The target is a winged helix-turn-helix domain-containing protein from Ileibacterium valens.

Target sequence: MPISGKEYALTEYFLEHPSQILSREQLYNKVWGWDNNIESNNLEAYLSFIRKKLRLLGVDVSIKAIRGMGYRIETSEK

Starting minibinder sequence: SEEEEEMRRLARRAARILPRYARRFAEEGEGDEELEEEFRRDAREIYRLARRFRRSSRRGRRLFIRIILQLFGVLIVILSNNQ

Co-folded model of the target and the binder:
């Protein structure tokens, strides 16, 4: 899956689970599955790309890191 | 219903406008700042309209998500052309 496809898949996954904390393992398995040797910091790079695009769109949607637990997509709805 | 009609109008607008931007960006290549600003204006308006559906109904929430993903897809094209 190309880089743009992984960004899209991760974003879709987050949006389908609003306000839910998704662990690194859940995110990794959803997009990369069982068939890669990618180290854990690849996820952080993709999240950075996604965050940049969300900021550029000016939407009130953001992905927050929840220390020790994973990540959660949040809207201005609280 | 009135809400469903509004949802259909928004879906049709997004389906008409956003693929056109994706094509224009792919054809222009990099660096068309006027086209990018035009897209951002339309994207902000489309998002503004979609935002009201995020809490309305299951269909409304699905439309909201679809709109965000469509906008995201156009931005992927823009940033790929700038690399």
């Amino acid at each position: 899956m190309p880089i743009s496809g992984k960004e899209y898949a991760l974003t879709e996954y987050f949006l389908e689970h609003p306000s839910q904390i998704l662990s690194r393992e859940q995110l990794y398995n959803k997009v990369w599955g069982w068939d890669n040797n990618i180290e854990s910091n690849n996820l952080e790079a993709y999240l950075s790309f996604i965050r940049k695009k969300l900021r550029l769109l000016g939407v009130d949607v953001s992905i927050k890191a929840i220390r020790g637990m994973g990540y959660r997509i949040e809207t201005s709805e609280k | 219903s009135e809400e469903e009609e509004e949802m259909r109008r928004l879906a049709r607008r997004a389906a008409r406008i956003l693929p056109r931007y994706a094509r224009r960006f792919a054809e222009e290549g990099e660096g068309d700042e006027e086209l990018e600003e035009e897209f951002r204006r339309d994207a902000r308006e489309i998002y503004r309209l979609a935002r009201r559906f995020r809490r309305s109904s299951r269909r409304g929430r699905r439309l909201f998500i679809r709109i965000i993903l469509q906008l995201f897809g156009v931005l992927i094209v823009i940033l790929s052309n700038n690399q």

Every structure and binding outcome described here is a computational prediction, not a measurement.

The first variant, F72L/L75W, is predicted to bind more weakly than the starting design, the initial reference. In binder helix 3, Phe72 lies against target Glu7, Tyr8, Thr11, Ile50 and Lys53; leucine reaches only Thr11. Binder Trp75 keeps target Lys53 and Leu57 but loses Leu56. Removing the broad phenyl ring is a plausible cause, though either substitution could contribute.

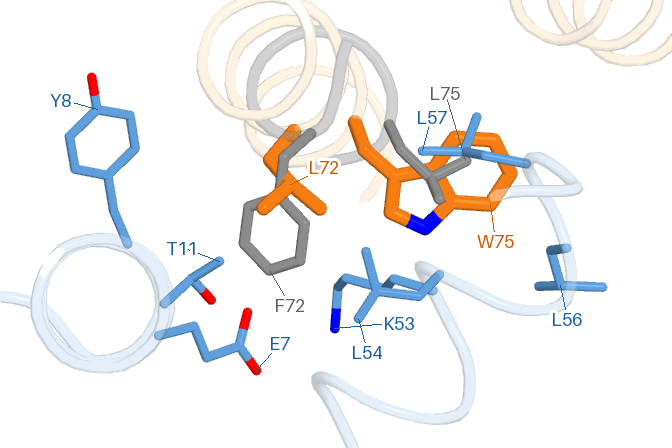
F72L/L75W near target Tyr8, Thr11, Lys53 and Leu57, with old side chains gray, new ones orange and target residues blue. Dashes in these pictures mark polar contacts in a single prediction; the text follows the consensus of the predictions, so the two can differ.

Y47F/F72W gives a large predicted loss, and the binder cannot be placed reliably. In the reference, Tyr47 of binder helix 2 touches target Val59 and hydrogen-bonds to Asp60. Phenylalanine lacks its hydroxyl, while tryptophan enlarges the closely surrounded ring at 72. The two effects cannot be separated here.

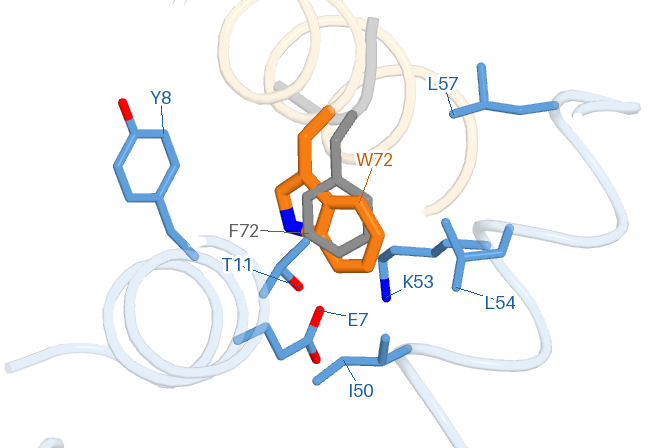
F72W among target Tyr8, Thr11, Ile50 and Lys53.

With R40L, the modelled interaction gets stronger, and this variant becomes the reference. Both side chains at this helix 2 position only graze target Leu56, so direct contacts do not explain the gain. Elsewhere, binder Arg44 gains a hydrogen bond to the target's Leu56 backbone, Arg54 a salt bridge to target Asp60, and Phe72 contact with target Leu57, while binder Leu69 and Phe72 shed some other contacts. Leucine may help the helix settle beside this nonpolar patch.

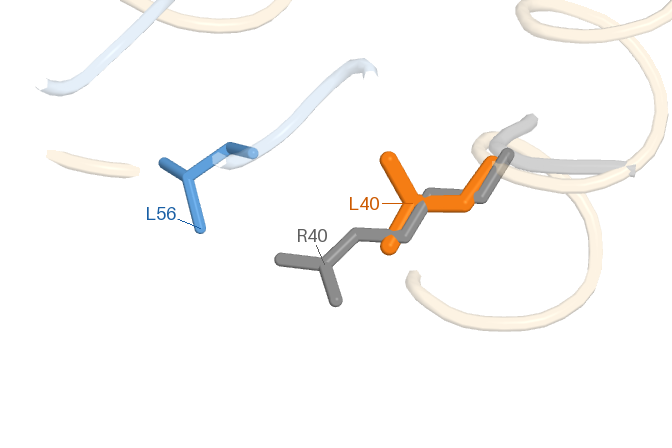
R40L beside target Leu56.

For F72R/L79Y, predicted affinity decreases sharply, with no dependable binding geometry. Binder Phe72 occupies a site lined partly by target Ile50, Leu54 and Leu57, probably a poor setting for charged arginine. Replacing binder Leu79, which rests on target Lys53 and Leu56 farther along helix 3, may add to the loss.

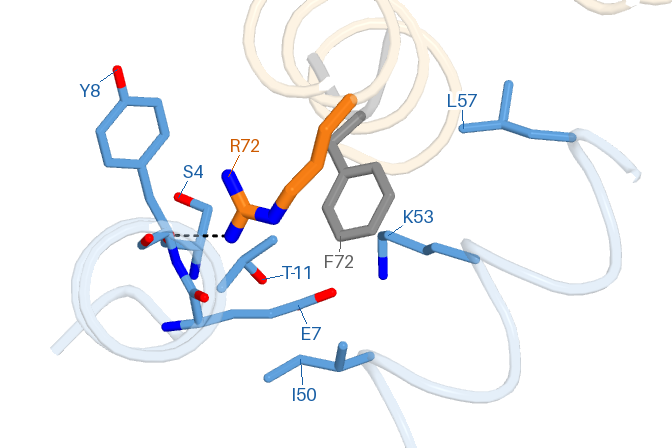
F72R with target Tyr8, Ile50, Lys53 and Leu57.

R51N/F72N has a strongly negative predicted effect and leaves the binder's placement uncertain. Neutral asparagine cannot reproduce the salt bridge from Arg51 in binder helix 2 to target Asp60, nor the wide nonpolar surface of binder Phe72. Either could matter.

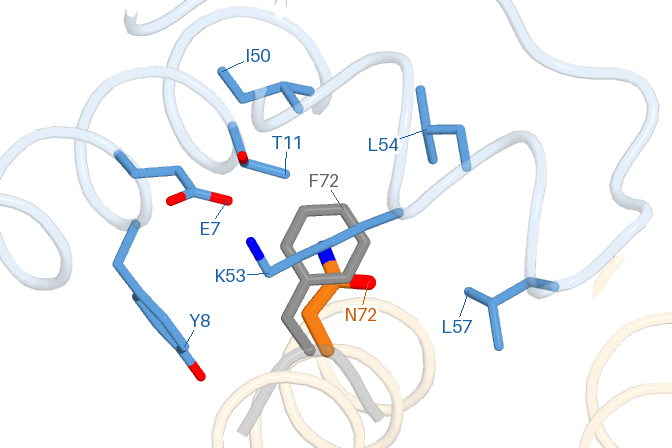
F72N with target Thr11, Ile50, Leu54 and Leu57.

L40Q/I68G is predicted to bind far more weakly, and no trustworthy complex emerges. Glutamine makes binder position 40 polar again, and glycine removes the side chain that meets target Leu15. Glycine may also destabilize binder helix 3.

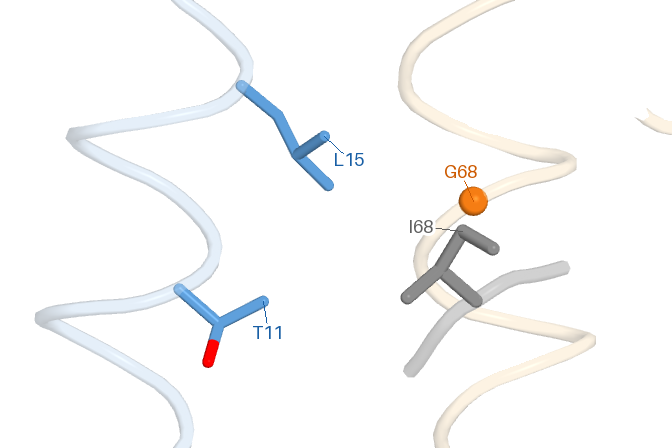
I68G near target Thr11 and Leu15.

G73L brings a predicted loss. In helix 3, the backbone of binder Gly73 hydrogen-bonds to target Tyr8. Leucine replaces that bond with side-chain packing, and binder Ile76 loses its own contact with the tyrosine. The added bulk probably hinders the helix's close approach.

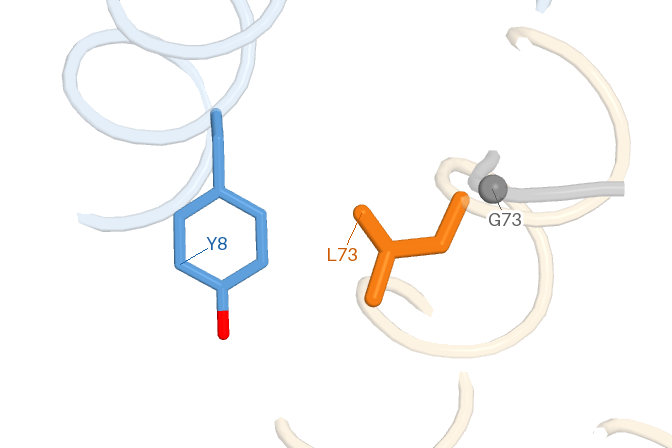
G73L beside target Tyr8.

With F72W alone, the modelled interaction gets weaker. Binder Trp72 keeps all of phenylalanine's partners and adds hydrogen bonds to target Glu7 and Thr11, so the contacts do not account for the result. The larger ring may fit with strain; extra contacts need not mean a better fit.

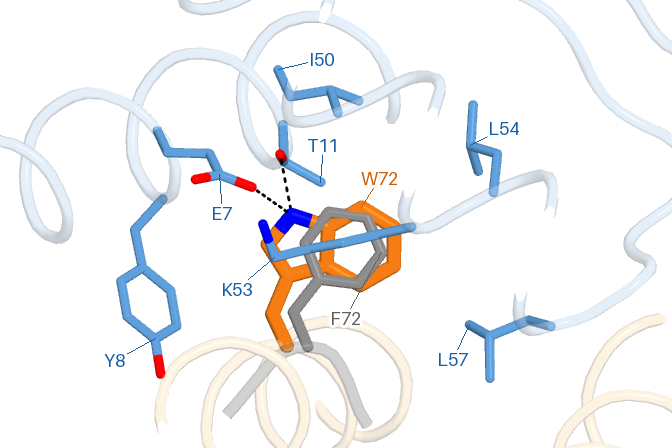
F72W among target Glu7, Tyr8, Thr11 and Lys53.

Y47N leaves predicted affinity about the same and is not carried forward. Binder Asn47 still touches target Val59, and it exchanges tyrosine's hydrogen bond to target Asp60 for one to the Gly58 backbone. This exchange along the target loop, with contacts gained and lost elsewhere, seems to balance out.

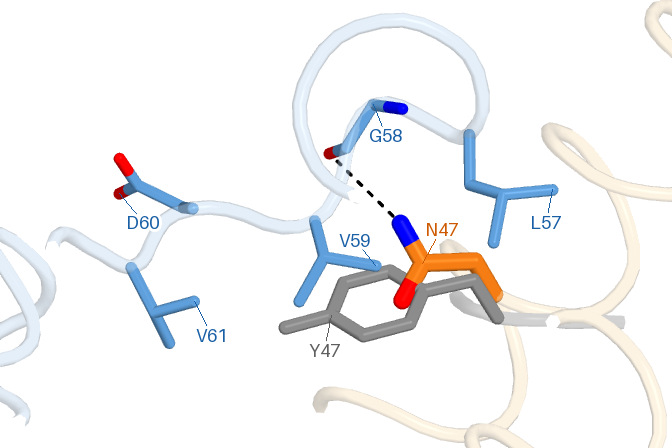
Y47N beside target Gly58, Val59 and Asp60.

F72A/L79Q produces a large predicted loss, without a credible docked arrangement. Alanine would leave most of the space around binder position 72 empty, while glutamine puts a polar group where leucine meets target Lys53 and Leu56. Both plausibly erode the hydrophobic face of helix 3.

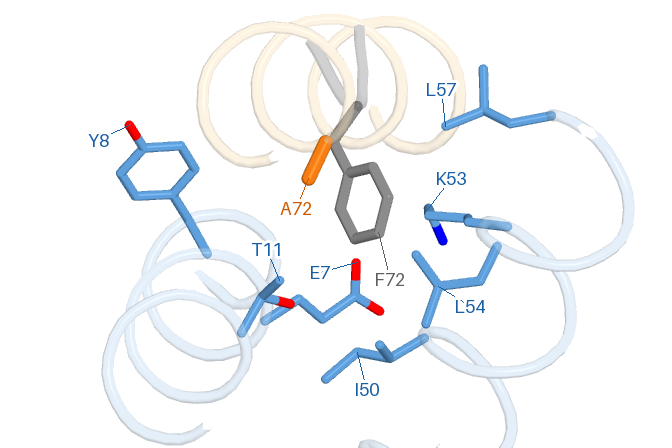
F72A with target Tyr8, Ile50, Lys53 and Leu54.

The predicted effect of L71Y is negative. Leu71 in binder helix 3 sits against target Leu57, which tyrosine hardly reaches. New contacts appear nearby, but the bond from binder Gly73 to target Tyr8 disappears. A compact aliphatic side chain appears to suit this spot better.

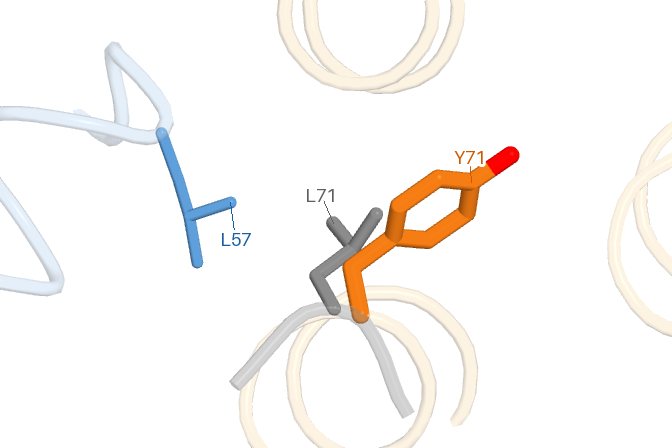
L71Y next to target Leu57.

Y47L/F64Y is predicted to bind more tightly and becomes the reference, with R40L retained. Binder Leu47 gives up target Val59 and Asp60 to lie against Leu57. In helix 3, binder Phe64 only brushes target Leu15, whereas Tyr64 hydrogen-bonds to Asp60. Binder Phe39, Leu40 and Ile68 gain packing on target Leu57, Leu56 and Val59, respectively, although the binder's Arg51 salt bridge and Leu71 contact are lost. The pair may divide the work, with leucine covering nonpolar surface and tyrosine satisfying the carboxylate, but neither is tested alone.

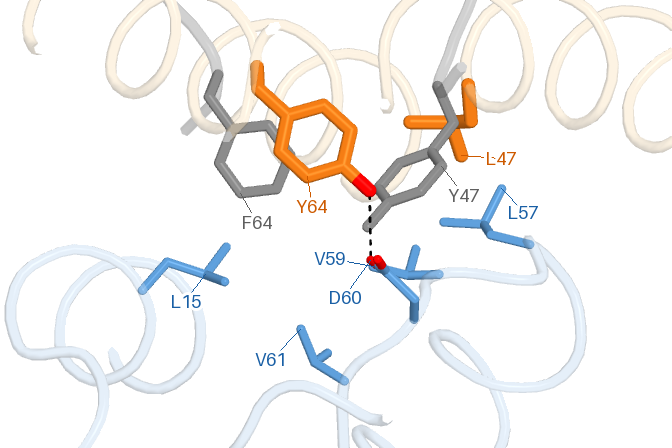
Y47L/F64Y with target Leu15, Leu57, Val59 and Asp60.

S80A makes essentially no predicted difference, so the reference stays. Neither side chain makes lasting contact with the target from this position late in binder helix 3.

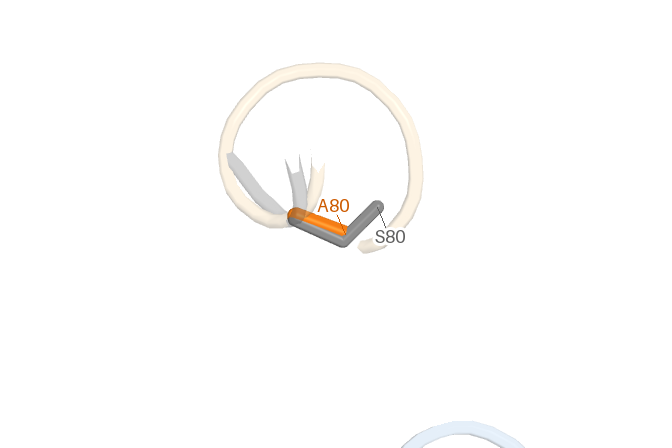
S80A, with no target residue near enough to draw.

For I68V/F72V, predicted affinity decreases. Binder Val68 trades target Leu15 for Val61, and Val72 retains only target Thr11, Lys53 and Leu54. The binder shifts, and its Phe39, Leu40 and Arg44 lose contacts at target Leu56 and Leu57. The smaller side chains together seem unable to hold the earlier orientation.

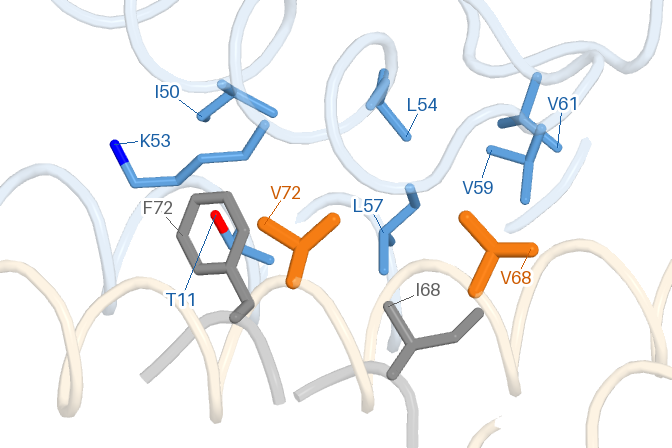
I68V/F72V near target Thr11, Lys53, Val59 and Val61.

G73L, now on the reference containing Leu47 and Tyr64, makes the modelled interaction much weaker. Binder Gly73 only skims target Tyr8 here, yet with leucine no reliable placement is found. Glycine's value may therefore lie in the room it leaves.

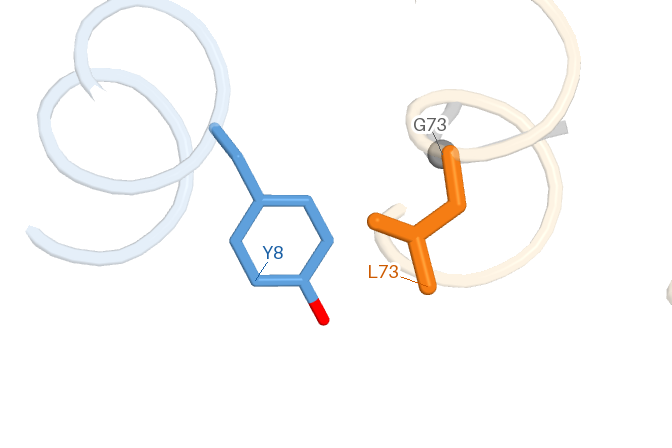
G73L near target Tyr8, with the variant superimposed on the reference pose.

Predicted binding is about unchanged by N81P, which is not kept. Neither residue engages the target steadily. Proline usually disrupts helices, but may be tolerated this close to the binder's C-terminus.

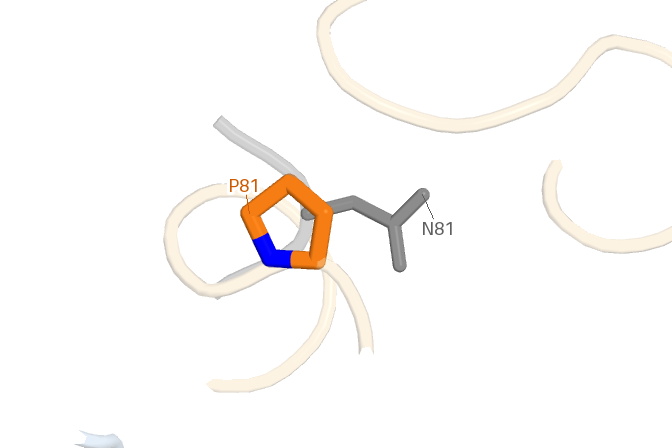
N81P, with no target residue within drawing range.

A43V/L79A causes a steep fall in predicted affinity. Position 43 in binder helix 2 stays marginal to target Leu57, while Ala79 largely loses leucine's contact with target Lys53. Binder Phe39, Leu40 and Arg44 also lose contacts at target Leu56 and Leu57. Branched valine may disturb helix 2, alanine may be too short, or both.

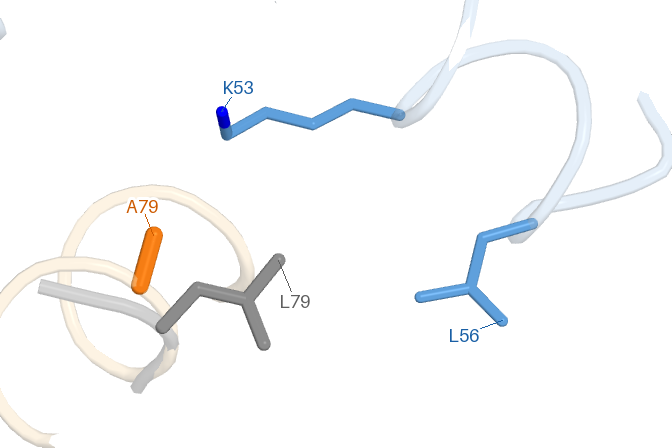
L79A beside target Lys53 and Leu56.

R55K has a roughly neutral predicted effect and is set aside. In this binder loop, arginine has no persistent partner and lysine scarcely meets target Glu77, consistent with a peripheral swap that preserves charge.

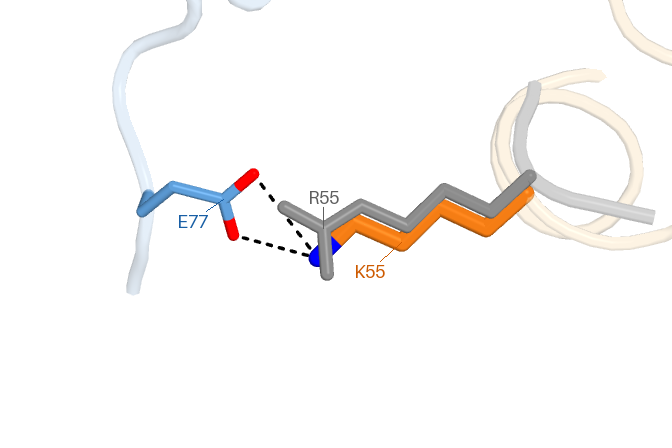
R55K near target Glu77.

G73L/N81P is predicted to bind much more weakly. Binder Leu73 contacts target Tyr8, Thr11 and Glu12, but binder Phe72, Leu75 and Phe39 lose target Tyr8, Leu56 and Leu57, respectively. Given the two single substitutions on this reference, leucine is the likely cause, perhaps by displacing better packing.

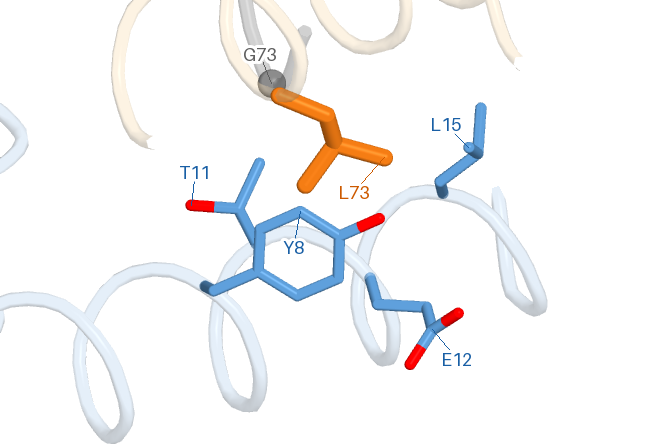
G73L with target Tyr8, Thr11, Glu12 and Leu15, with the reference binder superimposed on the new pose.

The best design overall is R40L/Y47L/F64Y, which has a confidently modelled interface and a large predicted gain over the start.

Final sequence: SEEEEEMRRLARRAARILPRYARRFAEEGEGDEELEEEFLRDAREILRLARRFRRSSRRGRRLYIRIILQLFGVLIVILSNNQ

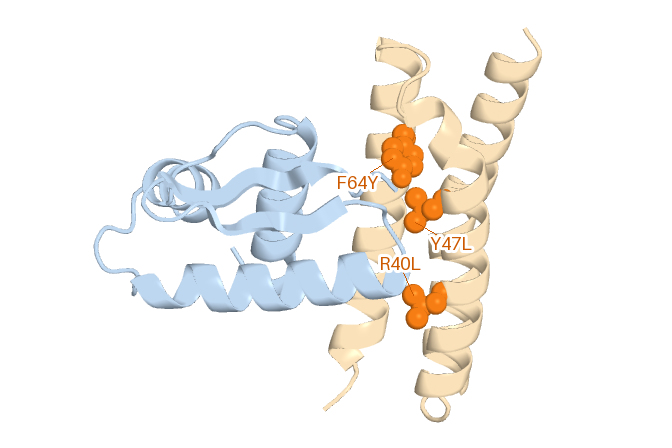
The final complex, with the target pale blue, the binder pale orange and the R40L/Y47L/F64Y side chains as orange spheres.

Against this target, the predictions favor a hydrophobic helix face centered on binder Phe72, set among target Tyr8, Thr11, Ile50, Lys53, Leu54 and Leu57. Aliphatic side chains flank it: binder Ile65, Ile68 and Leu69 cover target Leu15, while binder Leu75, Ile76 and Leu79 line target Lys53. From helix 2, binder Phe39, Leu40 and Leu47 cover target Leu56 and Leu57, with Leu47 supported only in combination with binder Tyr64. Polar contacts complete the site, from binder Tyr64 and Arg54 to target Asp60 and from binder Arg44 to the target's Leu56 backbone.

The predictions favor keeping binder Phe72, since every variant replacing it fares worse, although only tryptophan is tested alone. They also argue against bulk at Gly73, tyrosine at 71 and, on the evidence of paired substitutions only, shortening Ile68 or replacing Leu79. The substitutions tried at binder positions 55, 80 and 81 are tolerated but offer no predicted gain.